# A minibinder interface on a Rhizobium RelE/ParE family toxin

Target, a type II toxin-antitoxin system RelE/ParE family toxin from Rhizobium: MIALEFDKRFRKAVIALDDESRRRAQKALKLFMENPRHPSLNFEVVLSSANYFTILVDRSRRILLEAIDVKIYRVFDIGSHDYIYRKYG

Starting binder, 88 residues: EIIVIRIIITIEEAEEDMKENGDDAKEFLDFMLFFVEFFADISKDKEEQRRALRVMLKQAREVMKKNPDASEEFEKAEKAIEKILKEV

Folding the sequences together gives this model.
């Protein structure tokens, strides 16, 4: 099972979401810990030199992840596709 | 044990950020609620889960003591933690 750390950016962003979006974020993170290659997550690289990846939360939101060890990821941020790729791509 | 260690690290980082950057105690407690709900869903070791939840509850109480205007956010987090601790 993958272990997670939570960055300040994500901690602030996630509490600003409505309840449904927060629950969807929780579900996506749980699924990522259990099976990072699950097709619903669309786990893909954003910037390989920084070990930045995204997973889908819903139609409009992605979570930015940083691989810090084999089975340890830092949950860095959450936002729209354009926001994530503009800021971290 | 790895999961408990990461929980402690996450809570300590959030508390440090609150002190260093002037982050609102309300934000800390709101994130704790998110984290409690998430953690309860993913933990498979009930003893580790209960230990981690007790650490979280202790930290929430300490933050509330220093930040009484965050009482609404504290009550939500406390209620969520206590509900999980009472489940069999």

The site spans the target's N-terminal strand, including Glu5 and Phe6, and the helices that follow. Binder helix 1 runs past the strand toward target Arg11. On helix 2, binder Phe31, Phe34 and Phe38 lie along a largely nonpolar surface formed by target Phe6, Phe10, Val14, Leu29 and Met33.

All structures and outcomes here are computed predictions about the interface, not measurements. Each design adds mutations to the running best, initially the starting binder.

## Helix 2 and the contacts on either side

Relative to the starting binder, F34E, I42S and K44L are predicted to weaken the association greatly. No reliable pose emerges. Binder Phe34 had rested on target Phe10, Val14, Arg22 and Gln26, and binder Ile42 on target Lys30 and Met33. Replacing both with polar residues plausibly removes nonpolar burial, and charge is especially costly to bury.

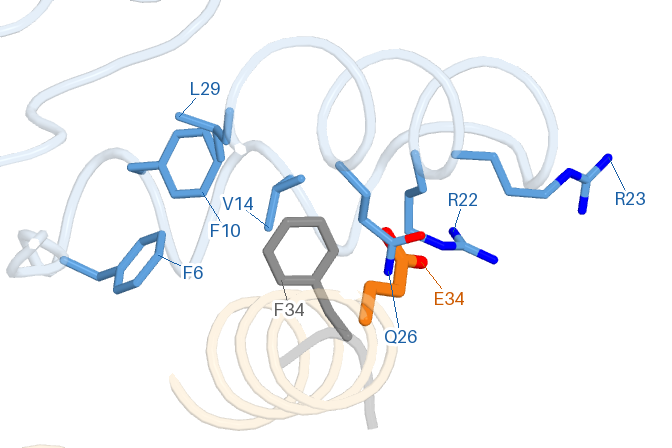
F34E, with the variant laid onto the earlier pose near target Phe10, Val14 and Gln26; old side chains are gray, new ones orange and target residues blue. Here and below, any dashes link polar atoms that lie close in one sampled model; the description keeps to bonds found in a majority of the models.

Consider R6A, I9K and I42V. Predicted affinity rises, and this design becomes the running best. Binder Ala6 gives up arginine's salt bridge to target Glu5, but binder Lys9 forms one instead, despite lying near the positive target Arg74. Binder Val42 keeps the packing on target Lys30 and Met33. The relocated bridge may suit the site better, though no mutation is tested alone.

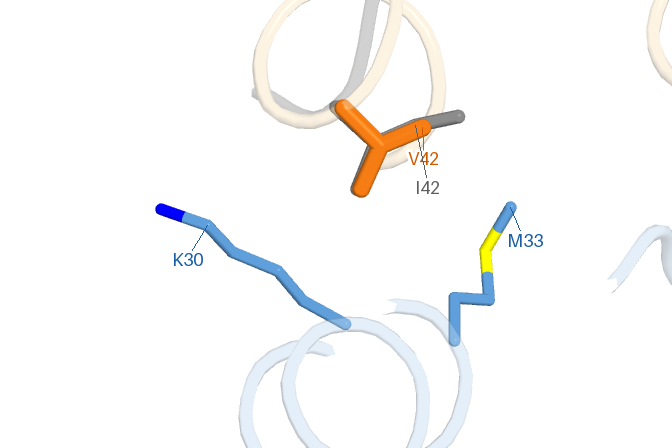
I42V beside target Lys30 and Met33.

A6G, E27D and F38L in the binder leave predicted binding about as it is, and are not kept. Binder Leu38 retains target Leu29 and Lys30 from phenylalanine's wider footprint, binder Asp27 still meets target Ile15, and position 6 was only grazing the strand. Smaller side chains appear tolerable here.

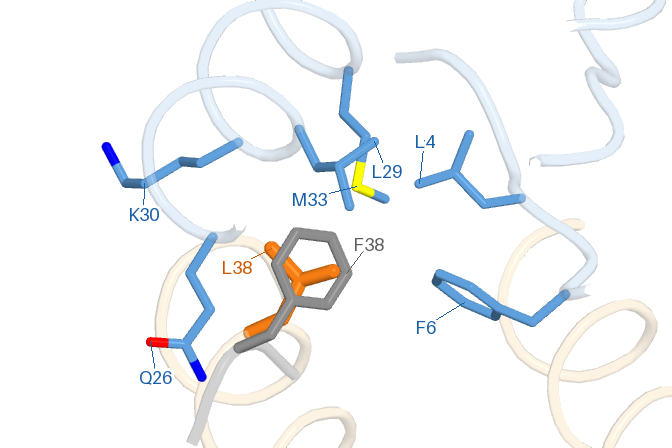
F38L among target Leu4, Phe6, Leu29, Lys30 and Met33.

Predicted binding after I2F, A6F and F34L is reduced. Binder Phe2 trades target Ile72 for Met1, and binder Phe6 gains packing on target Ala3, Leu4 and Met33. However, binder Leu34 shifts toward target Ile15, leaving Phe10 and Val14 to neighboring binder rings. Leucine may be too small to fill this recess.

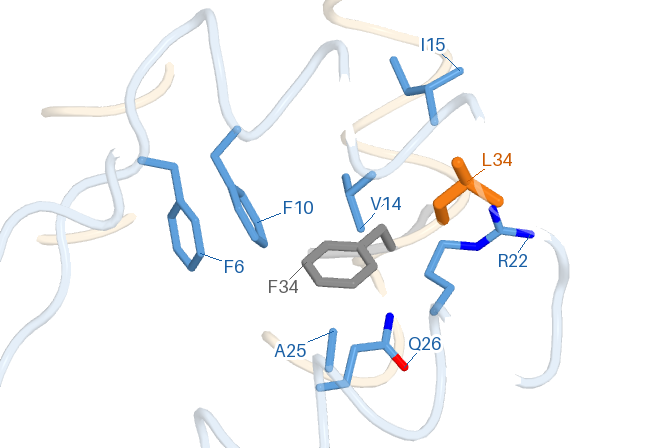
F34L near target Phe10, Val14, Ile15 and Arg22.

Relative to the running best, I3V, D17G and F31Y sharply weaken the modelled association. Binder Val3 barely reaches target Met1, and Gly17 forfeits aspartate's salt bridge to target Arg11. Binder Tyr31 leaves target Phe6 and Val14 and sits against Arg11 and Ile15, perhaps because its hydroxyl fits the nonpolar patch poorly. Any of these losses could contribute.

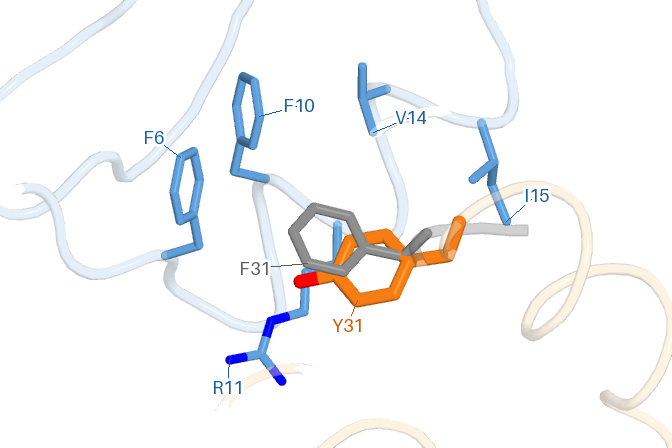
F31Y near target Phe6, Arg11, Val14 and Ile15.

## Binder Glu13 and the middle of the site

Consider E13R and F34N. Predicted affinity falls steeply, and the model cannot place the binder with confidence. Binder Glu13 had paired with target Arg74, which arginine would be expected to repel. Asparagine at binder position 34 also puts a small polar group where a ring was buried.

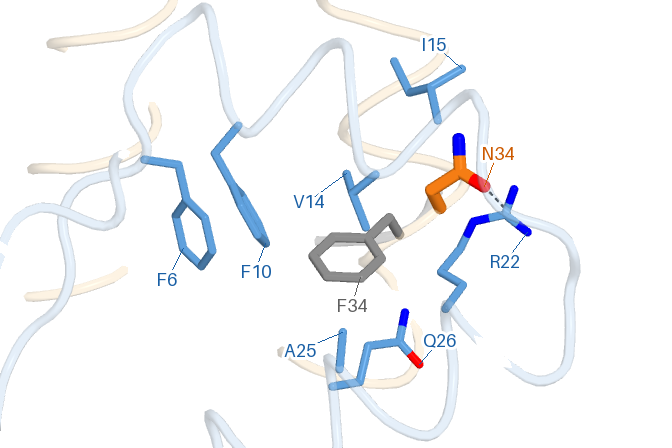
F34N near target Phe10, Val14, Arg22 and Gln26.

E13K, F31Y and E37R in the binder are predicted to weaken binding severely. Again the pose is uncertain. Lysine reverses the charge facing target Arg74, tyrosine adds a hydroxyl near target Phe6 and Val14, and arginine replaces a hydrogen-bond partner of target Gln26. Their separate costs are unknown.

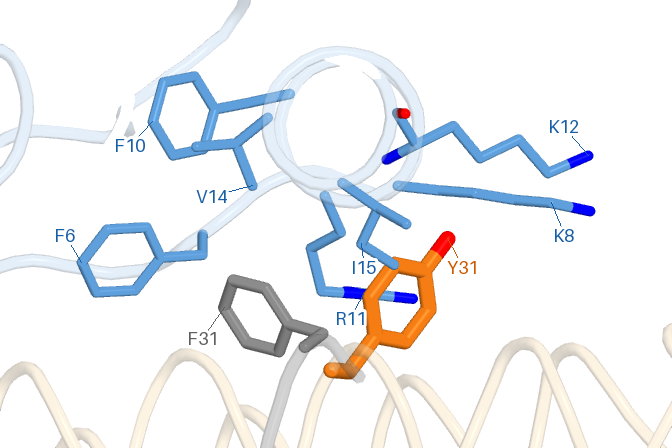
F31Y near target Phe6, Arg11 and Val14.

Predicted binding after F34W and F38L is improved, giving a new running best. Binder Trp34 keeps phenylalanine's contacts, extends to target Phe6, Ala25 and Leu29, and adds a hydrogen bond to the backbone of target Arg22. Binder Leu38 covers less than its predecessor, touching target Phe6 and Gln26. The indole, a broad ring with an NH donor, is the likelier source of the gain, since F38L earlier belonged to a neutral design. Leucine may also make room for it.

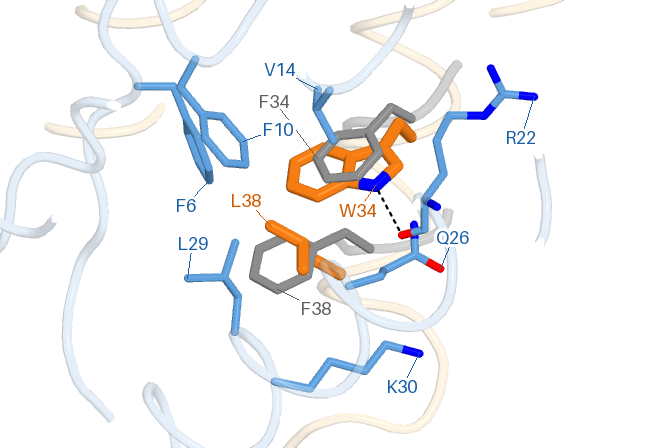
F34W and F38L among target Phe6, Phe10, Val14, Arg22, Gln26 and Leu29.

Relative to the running best, E13V, E27L and V42N greatly weaken the predicted association. No dependable pose remains. Binder Glu13 had bridged target Arg11 and Arg74, and binder Glu27 had paired with target Lys12; nonpolar replacements can do neither. Asparagine also makes binder position 42 polar where valine lay against target Lys30 and Glu34.

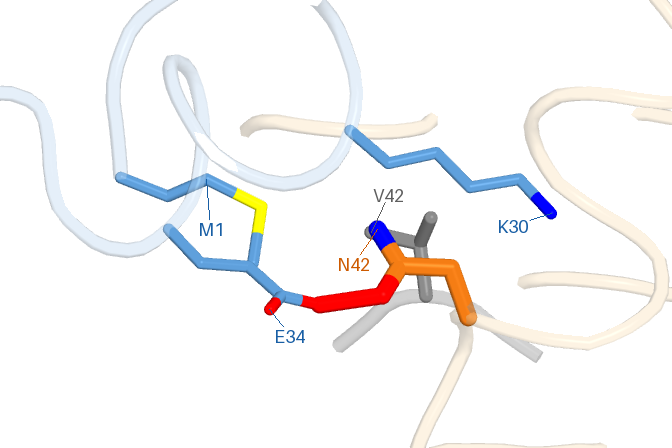
V42N near target Met1, Lys30 and Glu34.

Consider T10A, E13M and A40D. Computed affinity is much lower, with no well-defined pose. Alanine lacks the hydroxyl of binder Thr10, which had hydrogen-bonded to the backbone of target Phe6, and methionine cannot form salt bridges. Binder Asp40 adds charge where the backbone had bonded to target Lys30. Positive and neutral replacements of binder Glu13 thus fare alike, suggesting that its negative charge matters, although other mutations always accompany them.

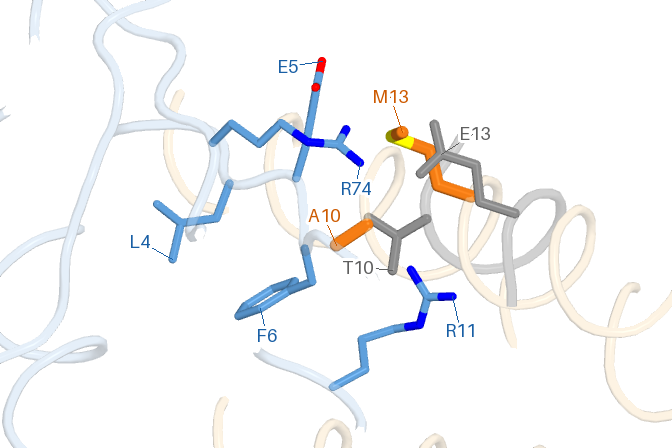
T10A and E13M, with the variant laid onto the earlier pose near target Phe6, Arg11 and Arg74.

D30L, F31A and F39Y in the binder strongly reduce predicted binding. Binder Ala31 loses the ring's packing on target Phe6 and only brushes Arg11 and Ile15. Binder Leu30 makes less contact with target Ile15 than aspartate did, while binder Tyr39 stays on target Met33. Together with the tyrosine variants, this suggests that position 31 needs both bulk and a nonpolar tip.

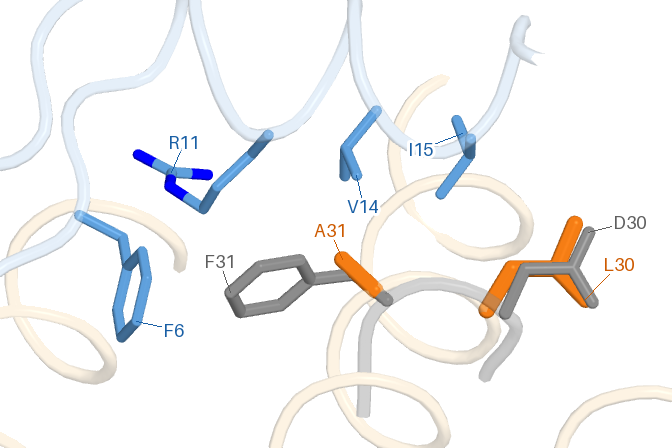
F31A and D30L near target Phe6, Arg11, Val14 and Ile15.

## The ends of the site and the supporting helices

Predicted binding after I2S and E48K is reduced. Binder Ile2 had packed on target Ala3, Lys71 and Ile72, and binder Glu48 on target Met1. Neither replacement holds a steady contact. Serine is probably too small and polar to cover this edge of the target's strands.

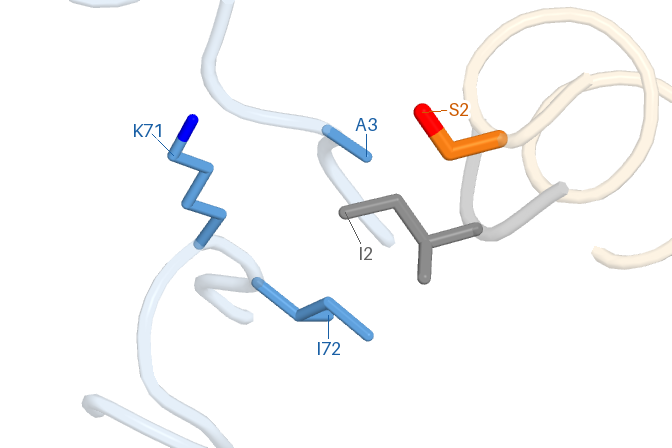
I2S near target Ala3, Lys71 and Ile72.

Relative to the running best, I3Y, D30N and E48M weaken the computed association. Binder Tyr3 keeps target Met1 but loses Ala3, as does the neighboring binder Ile2. Binder Met48 leaves target Met1, whereas Asn30 stays on target Ile15. The cost may lie in looser packing around the target's N-terminus.

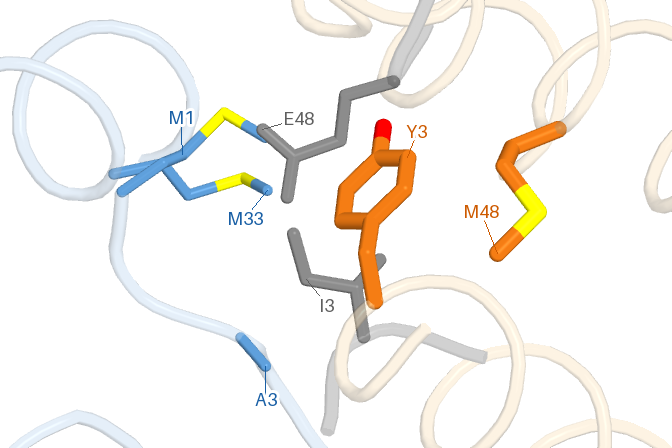
I3Y and E48M near target Met1, Ala3 and Met33.

Consider I11L, E27D and D41M. Predicted affinity is raised, and all are carried into the running best. Binder Asp41 had no lasting contact, but Met41 lies across target Gln26, Lys27 and Lys30, whose long side chains offer nonpolar surface beneath their polar tips. That added packing is the most plausible explanation. Binder Leu11 stays off the target, and binder Asp27 retains target Ile15 while losing the salt bridge to Lys12.

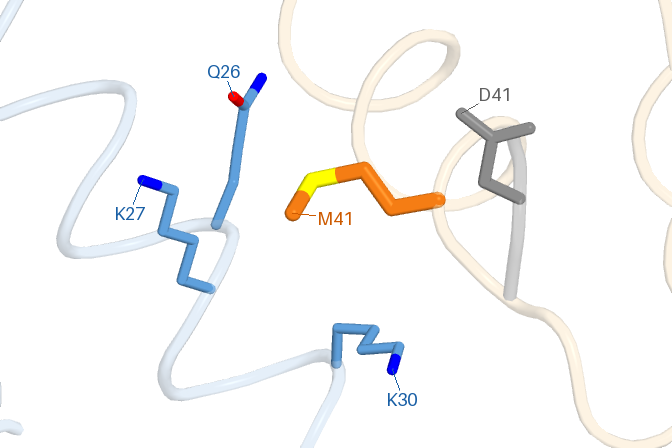
D41M beside target Gln26, Lys27 and Lys30.

K46P, M64L and E82K, in binder helices 3 and 4, weaken predicted binding. None of these positions contacts the target steadily before or after. Elsewhere, binder Glu13 loses its bridge to target Arg11, and binder Leu38 leaves target Met33. Direct contacts do not explain the result; a shift in the binder's fold is possible.

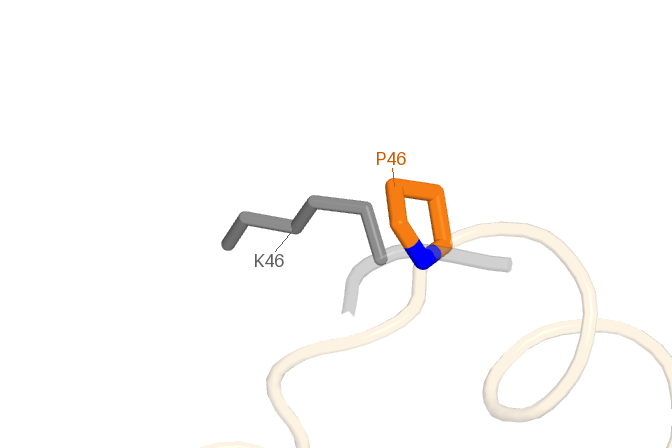
K46P, with the old binder laid onto the new pose and no target residue close enough to be drawn.

Predicted binding after I2L, R54E and L57M is greatly reduced. Binder Leu2 only skims target Ala3, on which isoleucine packed, and positions 54 and 57 remain off the interface. Binder Glu13 and Ala14 both lose their hold on target Arg11. The local change seems small for such a drop, so altered support from helix 3 may contribute.

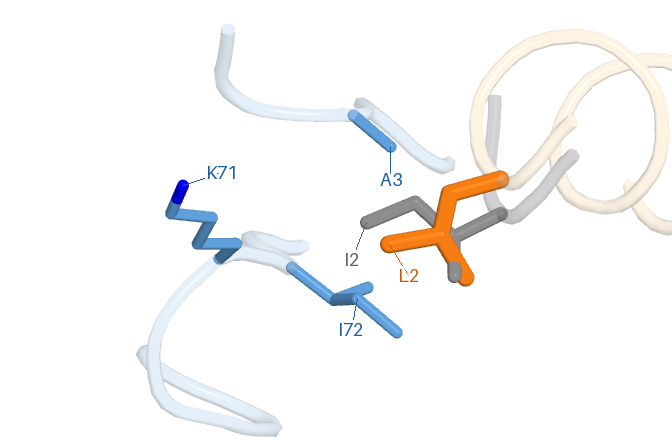
I2L near target Ala3, Lys71 and Ile72.

Relative to the running best, I3T, I8L and M56F are predicted to weaken the association markedly. Binder Thr3 loses isoleucine's packing on target Met1 and Ala3, and binder Thr10 loses its bond to the backbone of target Phe6. A smaller, more polar residue at position 3 may loosen helix 1. Binder positions 8 and 56 have no steady target contact but could affect the fold.

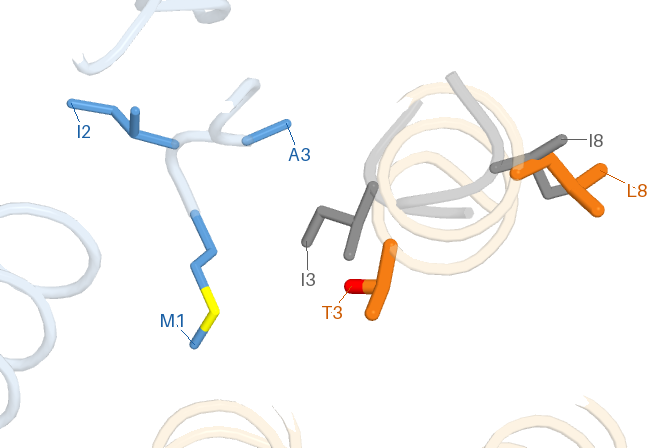
I3T and I8L, with target Met1, Ile2 and Ala3.

## What the predictions favor

The best design overall carries R6A, I9K, I11L, E27D, F34W, F38L, D41M and I42V. It has a confidently modelled interface and is predicted to bind far better than the starting binder.

Final sequence: EIIVIAIIKTLEEAEEDMKENGDDAKDFLDFMLWFVELFAMVSKDKEEQRRALRVMLKQAREVMKKNPDASEEFEKAEKAIEKILKEV

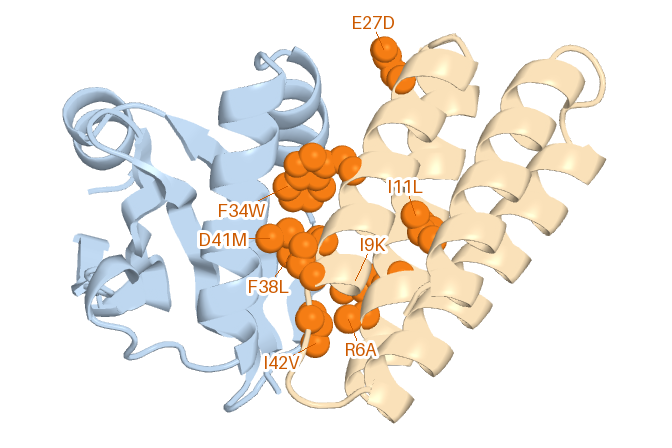
The final complex, with the target pale blue, the binder pale orange and side chains that differ from the start as orange spheres.

Because mutations arrive in groups, preferences at single positions are inferences. On binder helix 2, the predictions favor a large aromatic at position 34, best tryptophan, against target Phe10, Val14 and Leu29, with phenylalanine at 31 covering target Phe6. Leucine suffices at binder position 38. Methionine at 41 extends the packing to target Lys27 and Lys30, and a nonpolar residue such as valine suits 42.

On binder helix 1, they favor acids at positions 13 and 17 facing target Arg11, with Glu13 also reaching target Arg74. Binder Lys9 pairs with target Glu5, and binder Thr10 bonds to the backbone of target Phe6. Isoleucines at binder positions 2 and 3 cover the target's N-terminus, alongside binder Glu48.

The predictions disfavor smaller or polar residues at binder position 34, tyrosine or alanine at 31, loss of the acid at 13, polar residues at 42, and replacement of either N-terminal isoleucine. Changes to the supporting helices also call for caution, since they can lower predicted binding without touching the target.